Nanobody design against a Novosphingobium DUF922 protein

This site on a DUF922 domain-containing protein from Novosphingobium posed a problem of mixed charge. Acidic and basic side chains shared a helical face, beside a strand with exposed backbone and an acidic loop, so a binder had to accommodate both signs. All structures and binding outcomes here were predicted from models, and none was measured.

Target: MAGRAALPPEQDDRVTFVYYDVAGRDAEAIRAAMDRLRPIDPADGQPYDALTSWRIDWRWDGNGRGQCDLGTTRVIFSATITFPRLDPAGVPPTVLAEWNRFVRGLREHELQHVRHAMERLPEIDRAVRTATCETANARGEAVLERIRARDRAFDAETRHGLASGVRFPG

Starting nanobody: QVQLQESGGGLVQPGGSLRLSCIASGRNISTYDMGWFRQVPGKERTFVSGIRGIGDTTYYVNSVKGRFTISRDRAKNTVYLQMNSLKPEDTAVYYCAATGGSRSPDYWGQGTQVTVSS

Computed backbone of the complex, before any changes:
Amino acid sequence: MAGRAALPPEQDDRVTFVYYDVAGRDAEAIRAAMDRLRPIDPADGQPYDALTSWRIDWRWDGNGRGQCDLGTTRVIFSATITFPRLDPAGVPPTVLAEWNRFVRGLREHELQHVRHAMERLPEIDRAVRTATCETANARGEAVLERIRARDRAFDAETRHGLASGVRFPG
Amino acid sequence: QVQLQESGGGLVQPGGSLRLSCIASGRNISTYDMGWFRQVPGKERTFVSGIRGIGDTTYYVNSVKGRFTISRDRAKNTVYLQMNSLKPEDTAVYYCAATGGSRSPDYWGQGTQVTVSS
């Protein structure tokens, strides 16, 4: 049987939010704090307001006779979302409302990265289970590459959310 | 499942050059994103350069643009970092990294020391 029963990504214990804390009494100050603190994507060395990092691996057991037992395949998934958190103290209500709209959109954008991977874990499981011991890793890696390509295309198509209005200040 | 081994580090004078190599074994990494990172004692590893597994787009931290060149040889399962016009501030342990998931490296090499000193 493939994978775990589906949960929304924000409720799945394989998905972890890690926050960086920003403060400021107006949008410019908040933007400046974000620019100083936001994470660097280790893939391209550039900063982004939020960052989703996921990984997929797979394992199987031997059959006691020196052969792999692909029927025991387990797919392993984890994700970390690095995300901004605003201290609301001293923030005018209109700025706070703008922030809340921004982080709602930003959160949905980052969770879509998780969905791209989580929804296709059964595809990896099937590819590995139906392979041979010699081809199992290659078959799993082919699916993994397709998942990575779609995930990268998502950021390109949405300009990391900017094309759908995920920006602060807006 | 993937093992990365760096080589090519050493001691060099300012203005000199070095070529780092990173050979992978275990699985074929021809479609993995590959990168070089460096670490000065007491500080975190920092990004130096990266190359996408598909399309071969390259990236560089600003301080090395025009001086360092990342490349890969898929037939040899190897990634290179050509380092020219070396400066004392380039002194660090250089690590090769491979990313099979999204963004964060899954595999790291053991590192090779680069020392730029007069």
């Amino acid at each position: 049987m493939a994978g775990r029963a589906a949960l929304p990504p924000e409720q799945d214990d394989r998905v972890t939010f890690v926050y960086y804390d920003v403060a400021g009494r107006d949008a410019e100050a908040i933007r400046a704090a974000m620019d100083r603190l936001r994470p660097i994507d280790p893939a391209d060395g550039q900063p982004y307001d939020a960052l989703t990092s996921w990984r997929i691996d797979w394992r199987w057991d031997g059959n006691g006779r020196g052969q792999c037992d692909l029927g025991t395949t387990r797919v392993i998934f984890s994700a970390t979302i690095t995300f901004p958190r605003l201290d609301p103290a001293g923030v005018p209500p209109t700025v706070l409302a703008e922030w809340n709209r921004f982080v709602r959109g930003l959160r949905e954008h980052e969770l879509q990265h998780v969905r791209h991977a989580m929804e296709r874990l059964p595809e990896i499981d099937r590819a590995v289970r139906t392979a041979t011991c010699e081809t199992a890793n290659a078959r799993g890696e082919a699916v993994l590459e397709r998942i990575r390509a779609r995930d990268r295309a998502f950021d390109a198509e949405t300009r990391h959310g900017l094309a759908s209005g995920v920006r602060f200040p807006g | 499942q993937v093992q990365l081994q760096e080589s090519g580090g050493g001691l060099v004078q300012p203005g000199g050059s070095l070529r780092l190599s990173c050979i992978a074994s275990g699985r074929n990494i021809s479609t993995y994103d590959m990168g070089w990172f460096r670490q000065v004692p007491g500080k975190e590893r920092t990004f130096v350069s990266g190359i996408r597994g598909i399309g071969d787009t390259t990236y560089y931290v600003n301080s090395v643009k025009g001086r360092f060149t990342i490349s890969r040889d898929r037939a040899k399962n190897t990634v290179y970092l050509q380092m020219n016009s070396l400066k004392p501030e380039d002194t660090a342990v250089y690590y090769c990294a491979a990313t099979g998931g999204s963004r964060s490296p899954d595999y790291w090499g053991q590192g090779t020391q680069v020392t730029v000193s007069s």

Numbering is sequential along each chain, without an antibody scheme. Every change was made to the nanobody, starting from the incumbent, the best design up to that point.

Ile54→Ser/Asp106→Gly reduced predicted binding. In CDR2, Ile54 had rested against target Glu145, whereas serine only grazed target Arg152. In CDR3, Asp106's salt bridge to target Arg55 gave way to a backbone hydrogen bond. Either loss could have mattered, and the starting design remained the incumbent.

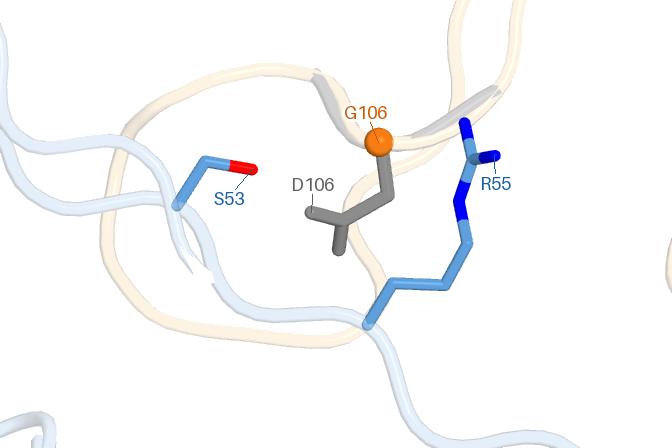
Asp106→Gly near target Ser53 and Arg55, with the old binder laid onto the new pose, the old side chain gray, the new orange and target residues blue. In every panel, a dashed line is a polar contact in that particular model; only those that persist from model to model count as bonds in the text.

Arg27→Lys/Gly100→Asp was a far poorer predicted binder. Arg27 in CDR1 had formed a salt bridge with target Glu141, and the backbone of Gly100 in CDR3 had hydrogen-bonded to target Arg148. The variant could not be placed reliably, leaving the cause unresolved.

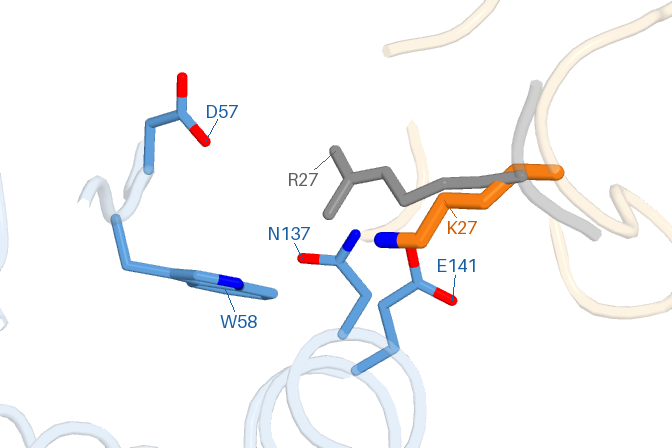
Arg27→Lys, laid onto the earlier pose, with target Asp57, Trp58, Asn137 and Glu141.

Thr31→Tyr/Tyr59→Arg was expected to hurt badly. Thr31 in CDR1 had lain against target Glu145, its backbone bonded to Arg148, while Tyr59 in CDR2 had leaned on target Asp44. No dependable complex emerged to show whether the added bulk or the new charge was responsible.

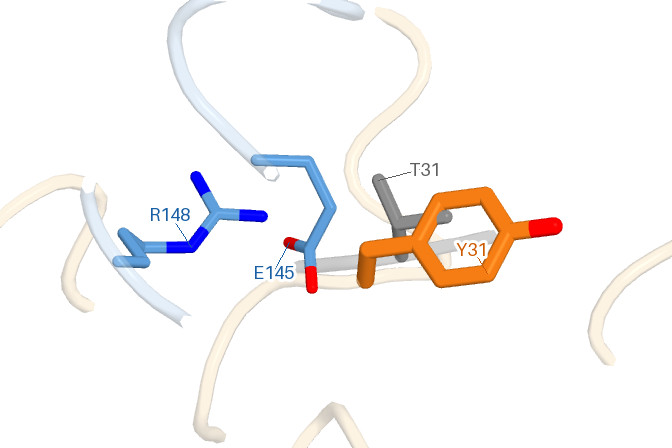
Thr31→Tyr beside target Glu145 and Arg148.

Gly101→Ala sharply reduced predicted binding. This CDR3 glycine had made a backbone hydrogen bond to target Arg148, and adding just a methyl group left the docking uncertain. The loop may have needed the space, or a backbone conformation that glycine adopts more easily.

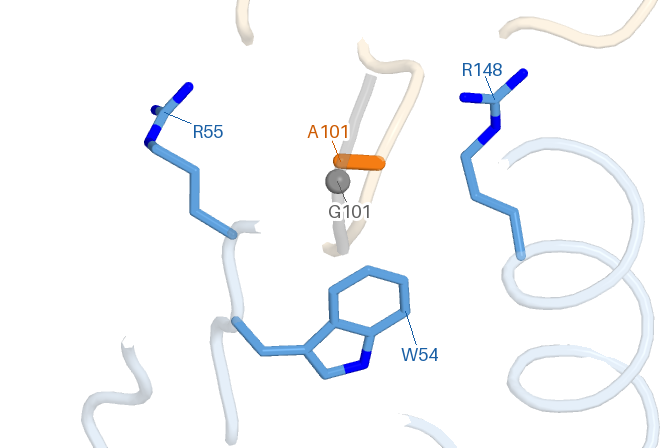
Gly101→Ala near target Trp54, Arg55 and Arg148.

Tyr32→Trp/Ile54→Ser improved predicted binding and became the incumbent. Tyr32 in CDR1 had scarcely reached the target, but tryptophan, with its indole NH donor, hydrogen-bonded to target Glu141. Ser54 replaced isoleucine's nonpolar contact with hydrogen bonds to target Glu145 and Arg152, a plausible fit for a hydroxyl that can both donate and accept. Serine had not made those bonds in the first variant, so its value may have depended on the accompanying change.

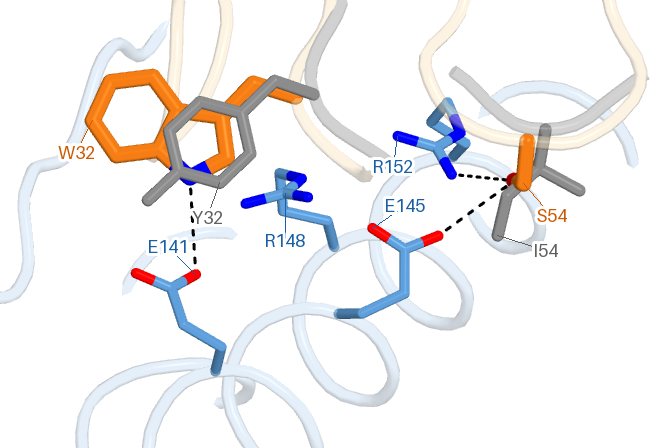
Ile54→Ser and Tyr32→Trp with target Glu141, Glu145, Arg148 and Arg152.

With Gly100→Glu, predicted binding fell steeply. The glycine backbone had bonded to target Arg148, and the variant had no trustworthy binding geometry. Both acids tried here had now fared poorly despite the nearby arginine, this one without a second change to share the blame.

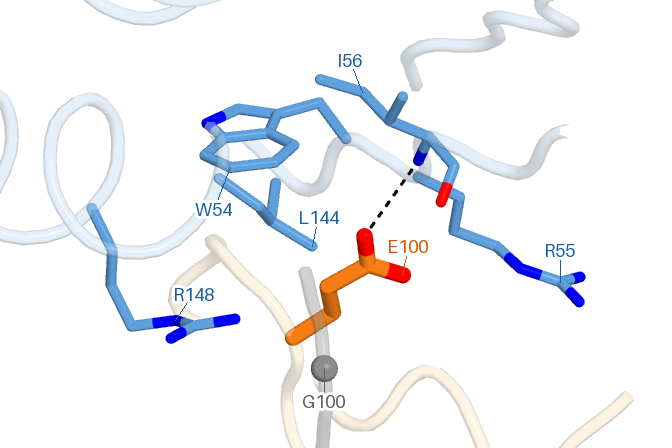
Gly100→Glu among target Trp54, Arg55, Ile56, Leu144 and Arg148.

Ser102→Asn/Asp106→Ala was a better predicted binder and took over as incumbent. Asn102 in CDR3 retained serine's hydrogen bonds to the backbone of target Thr52 and Trp54, and its longer amide also bonded to target Asp151. Neighboring Arg103 gained a salt bridge to that aspartate. Ala106 surrendered the salt bridge to target Arg55, which was evidently dispensable in this combination. Linking strand and helix through Asn102 was a plausible source of the gain, though neither change was tested alone.

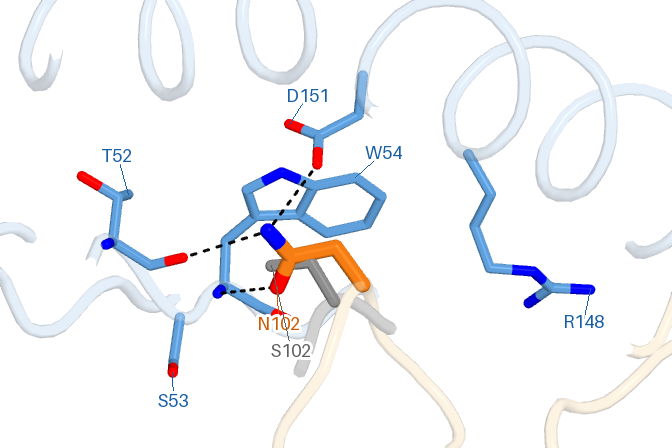
Ser102→Asn with target Thr52, Ser53, Trp54, Arg148 and Asp151.

Tyr59→Phe/Tyr107→Asp greatly reduced predicted binding. Tyr59 had rested on target Asp44, while Tyr107 in CDR3 had no consistent contact with the target. The modeled placement became unreliable, and the earlier contacts did not explain why.

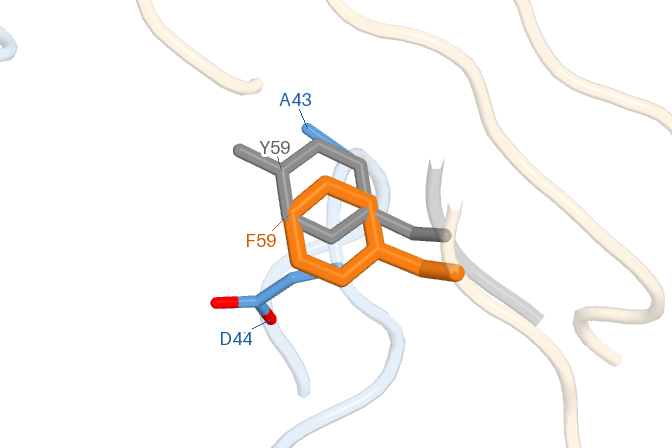
Tyr59→Phe beside target Ala43 and Asp44.

Asn102→Gln was expected to hurt severely. Glutamine kept the amide but added a methylene, and the model no longer settled on a credible complex. Asparagine's fit between the target's strand and Asp151 therefore seemed to depend on length as well as chemistry.

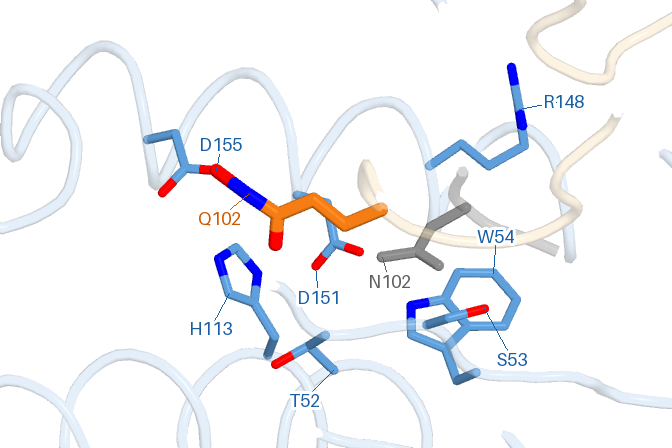
Asn102→Gln amid target Thr52, Ser53, Trp54, His113, Arg148, Asp151 and Asp155.

Arg27→Gln/Arg52→Lys made a much poorer predicted binder. Glutamine removed the charge that had paired with target Glu141. In CDR2, Arg52 had lain against target Arg152 despite their like charges, as flat guanidinium groups can, and lysine lacks that shape. With the orientation uncertain, neither explanation could be confirmed.

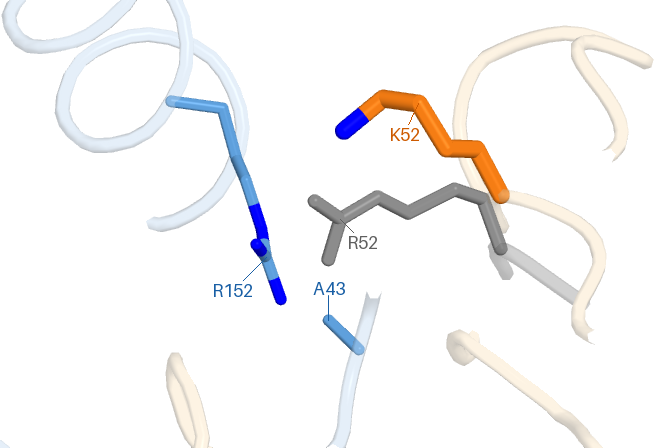
Arg52→Lys near target Ala43 and Arg152.

Tyr59→Phe alone left predicted binding essentially unchanged, and the incumbent stayed. Phenylalanine met target Asp44 as tyrosine had, suggesting that the hydroxyl contributed little. This pointed to Tyr107→Asp as the damaging part of the earlier pair, perhaps through an effect on CDR3's shape.

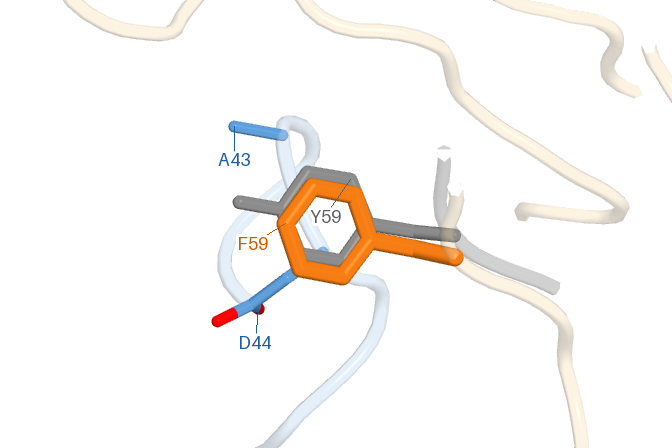
Tyr59→Phe with target Ala43 and Asp44.

For Trp32→Glu/Asn102→Thr, predicted binding was greatly reduced. Glutamate put an acid where tryptophan had bonded to target Glu141, inviting repulsion, while the shorter, branched threonine removed the amide that had reached target Asp151. Both were plausible causes, but no reliable structure distinguished them.

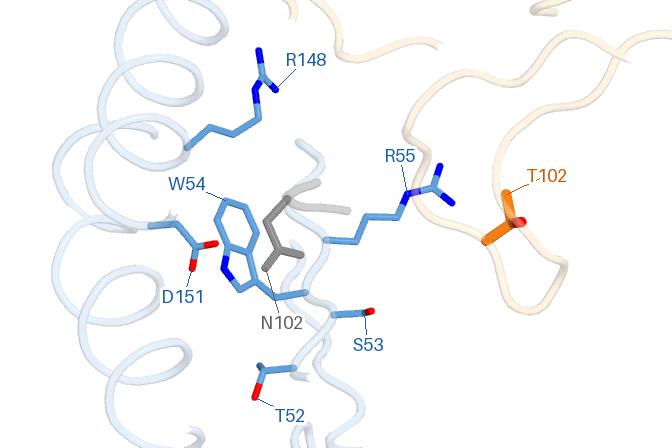
Asn102→Thr, laid onto the earlier pose, with target Thr52, Ser53, Trp54, Arg55, Arg148 and Asp151.

Thr31→Asn/Asn102→Ser was also a far poorer predicted binder. Asn31 lost the backbone bond to target Arg148 and only brushed the helix. Ser102 still bonded to the backbone of target Thr52 but lost Trp54 and Asp151, and Arg103 lost its own bond to target Thr52. Serine had engaged target Trp54 in earlier designs, so the damage probably went beyond simply shortening residue 102.

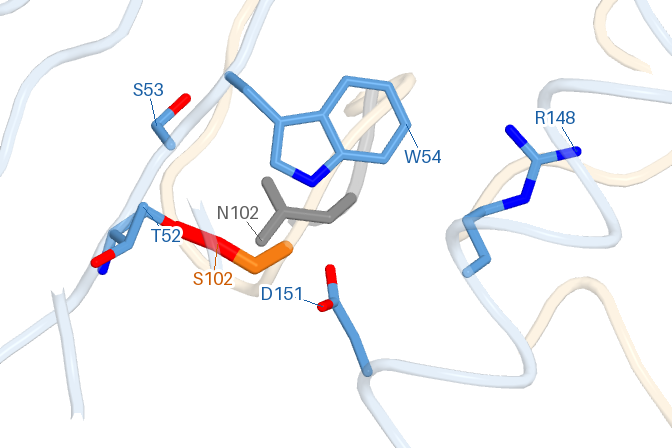
Asn102→Ser near target Thr52, Ser53, Trp54, Arg148 and Asp151.

Arg52→Glu/Tyr59→Arg was expected to hurt greatly. On paper, each change offered an opposite charge to a target neighbor, Arg152 and Asp44 respectively, yet no convincing complex resulted. The original side chains may have supplied a fit that charge matching could not replace.

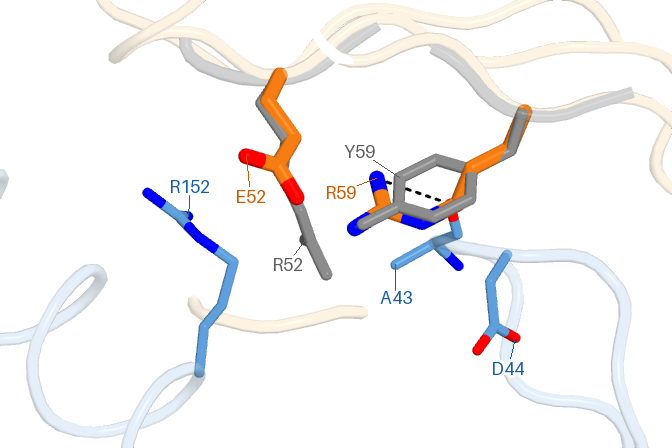
Tyr59→Arg and Arg52→Glu with target Ala43, Asp44 and Arg152.

Thr99→Leu improved predicted binding and was carried forward. Threonine in CDR3 had only skimmed target Arg148, whereas leucine settled against Ala43 in the target's loop. Arg103 gained contact with target Pro42, and Ser104 with target Arg55. Nonpolar contact with the loop apparently outweighed the loss of hydrogen bonds from Gly100 to target Arg148 and from Ser104 to target Ser53.

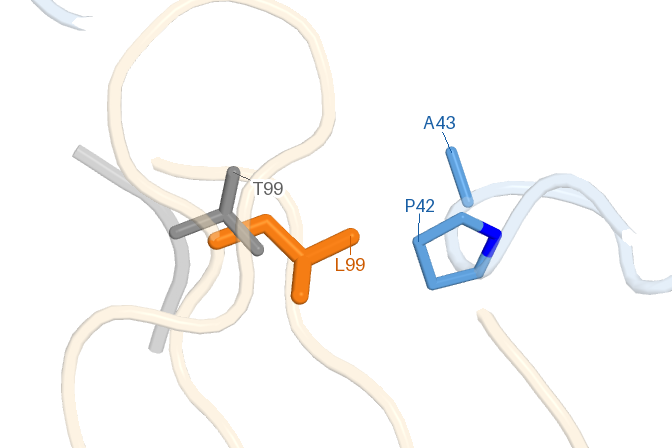
Thr99→Leu beside target Pro42 and Ala43.

Gly100→Lys left predicted binding about level and was not kept. Glycine by then had only slight contact with target Trp54 and Arg55. Lysine formed a salt bridge with target Asp57, but the nanobody's Ser54 lost its bond to target Arg152, possibly offsetting the gain. Room for lysine suggested that the acids had suffered from their charge more than their size, although they were tested before Leu99 was present.

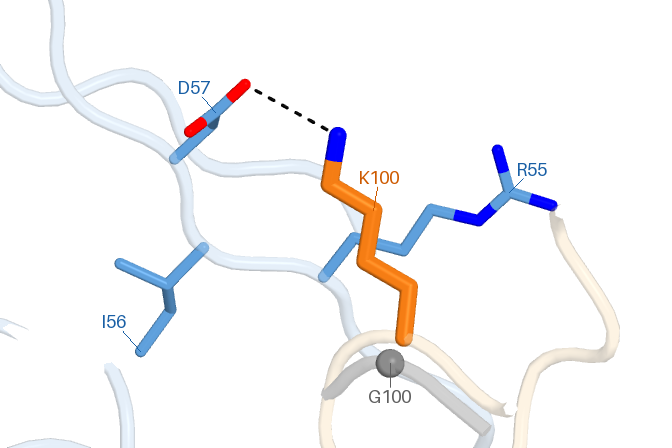
Gly100→Lys with target Arg55, Ile56 and Asp57.

The best design combined Tyr32→Trp/Ile54→Ser/Thr99→Leu/Ser102→Asn/Asp106→Ala. It was a far better predicted binder than the start, with a confidently modeled interface.

Final nanobody: QVQLQESGGGLVQPGGSLRLSCIASGRNISTWDMGWFRQVPGKERTFVSGIRGSGDTTYYVNSVKGRFTISRDRAKNTVYLQMNSLKPEDTAVYYCAALGGNRSPAYWGQGTQVTVSS

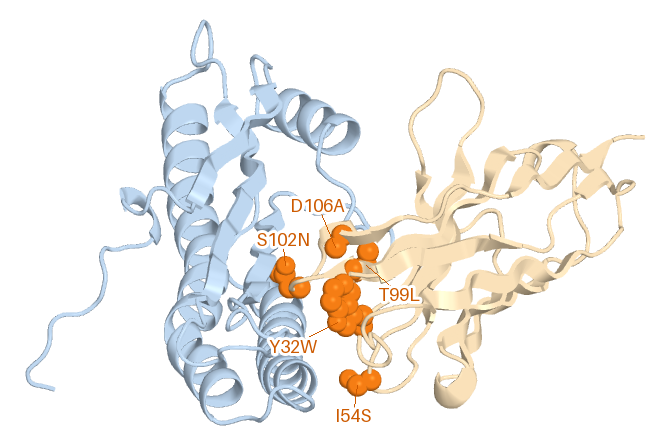
The final complex, with the target pale blue, the binder pale orange and side chains that differ from the start as orange spheres.

The predictions favored a CDR3 fitted closely to the target's strand. Position 102 did best with a short amide, asparagine, engaging target Thr52, Trp54 and Asp151, while Arg103, never varied, supplied positive charge to target Asp41 and Asp155. On the helical face, the favored design used Arg27 and the hydrogen-bond donor Trp32 for target Glu141, Thr31's backbone for target Arg148, and the small hydroxyl of Ser54 for target Glu145 and Arg152. The target's loop from Pro42 to Gly45 suited nonpolar surface: Leu99, framework Phe37 and Phe47, Pro105, and either tyrosine or phenylalanine at 59.

The predictions argued against acids at nanobody position 100, even a methyl at 101, a longer amide at 102 and, by inference, aspartate at 107. Replacements of Arg27, Thr31 and Arg52 also fared poorly, though only in pairs. Charge pairing alone was a weak guide to predicted binding, since one improvement gave up a salt bridge and a new one from Lys100 brought no net gain.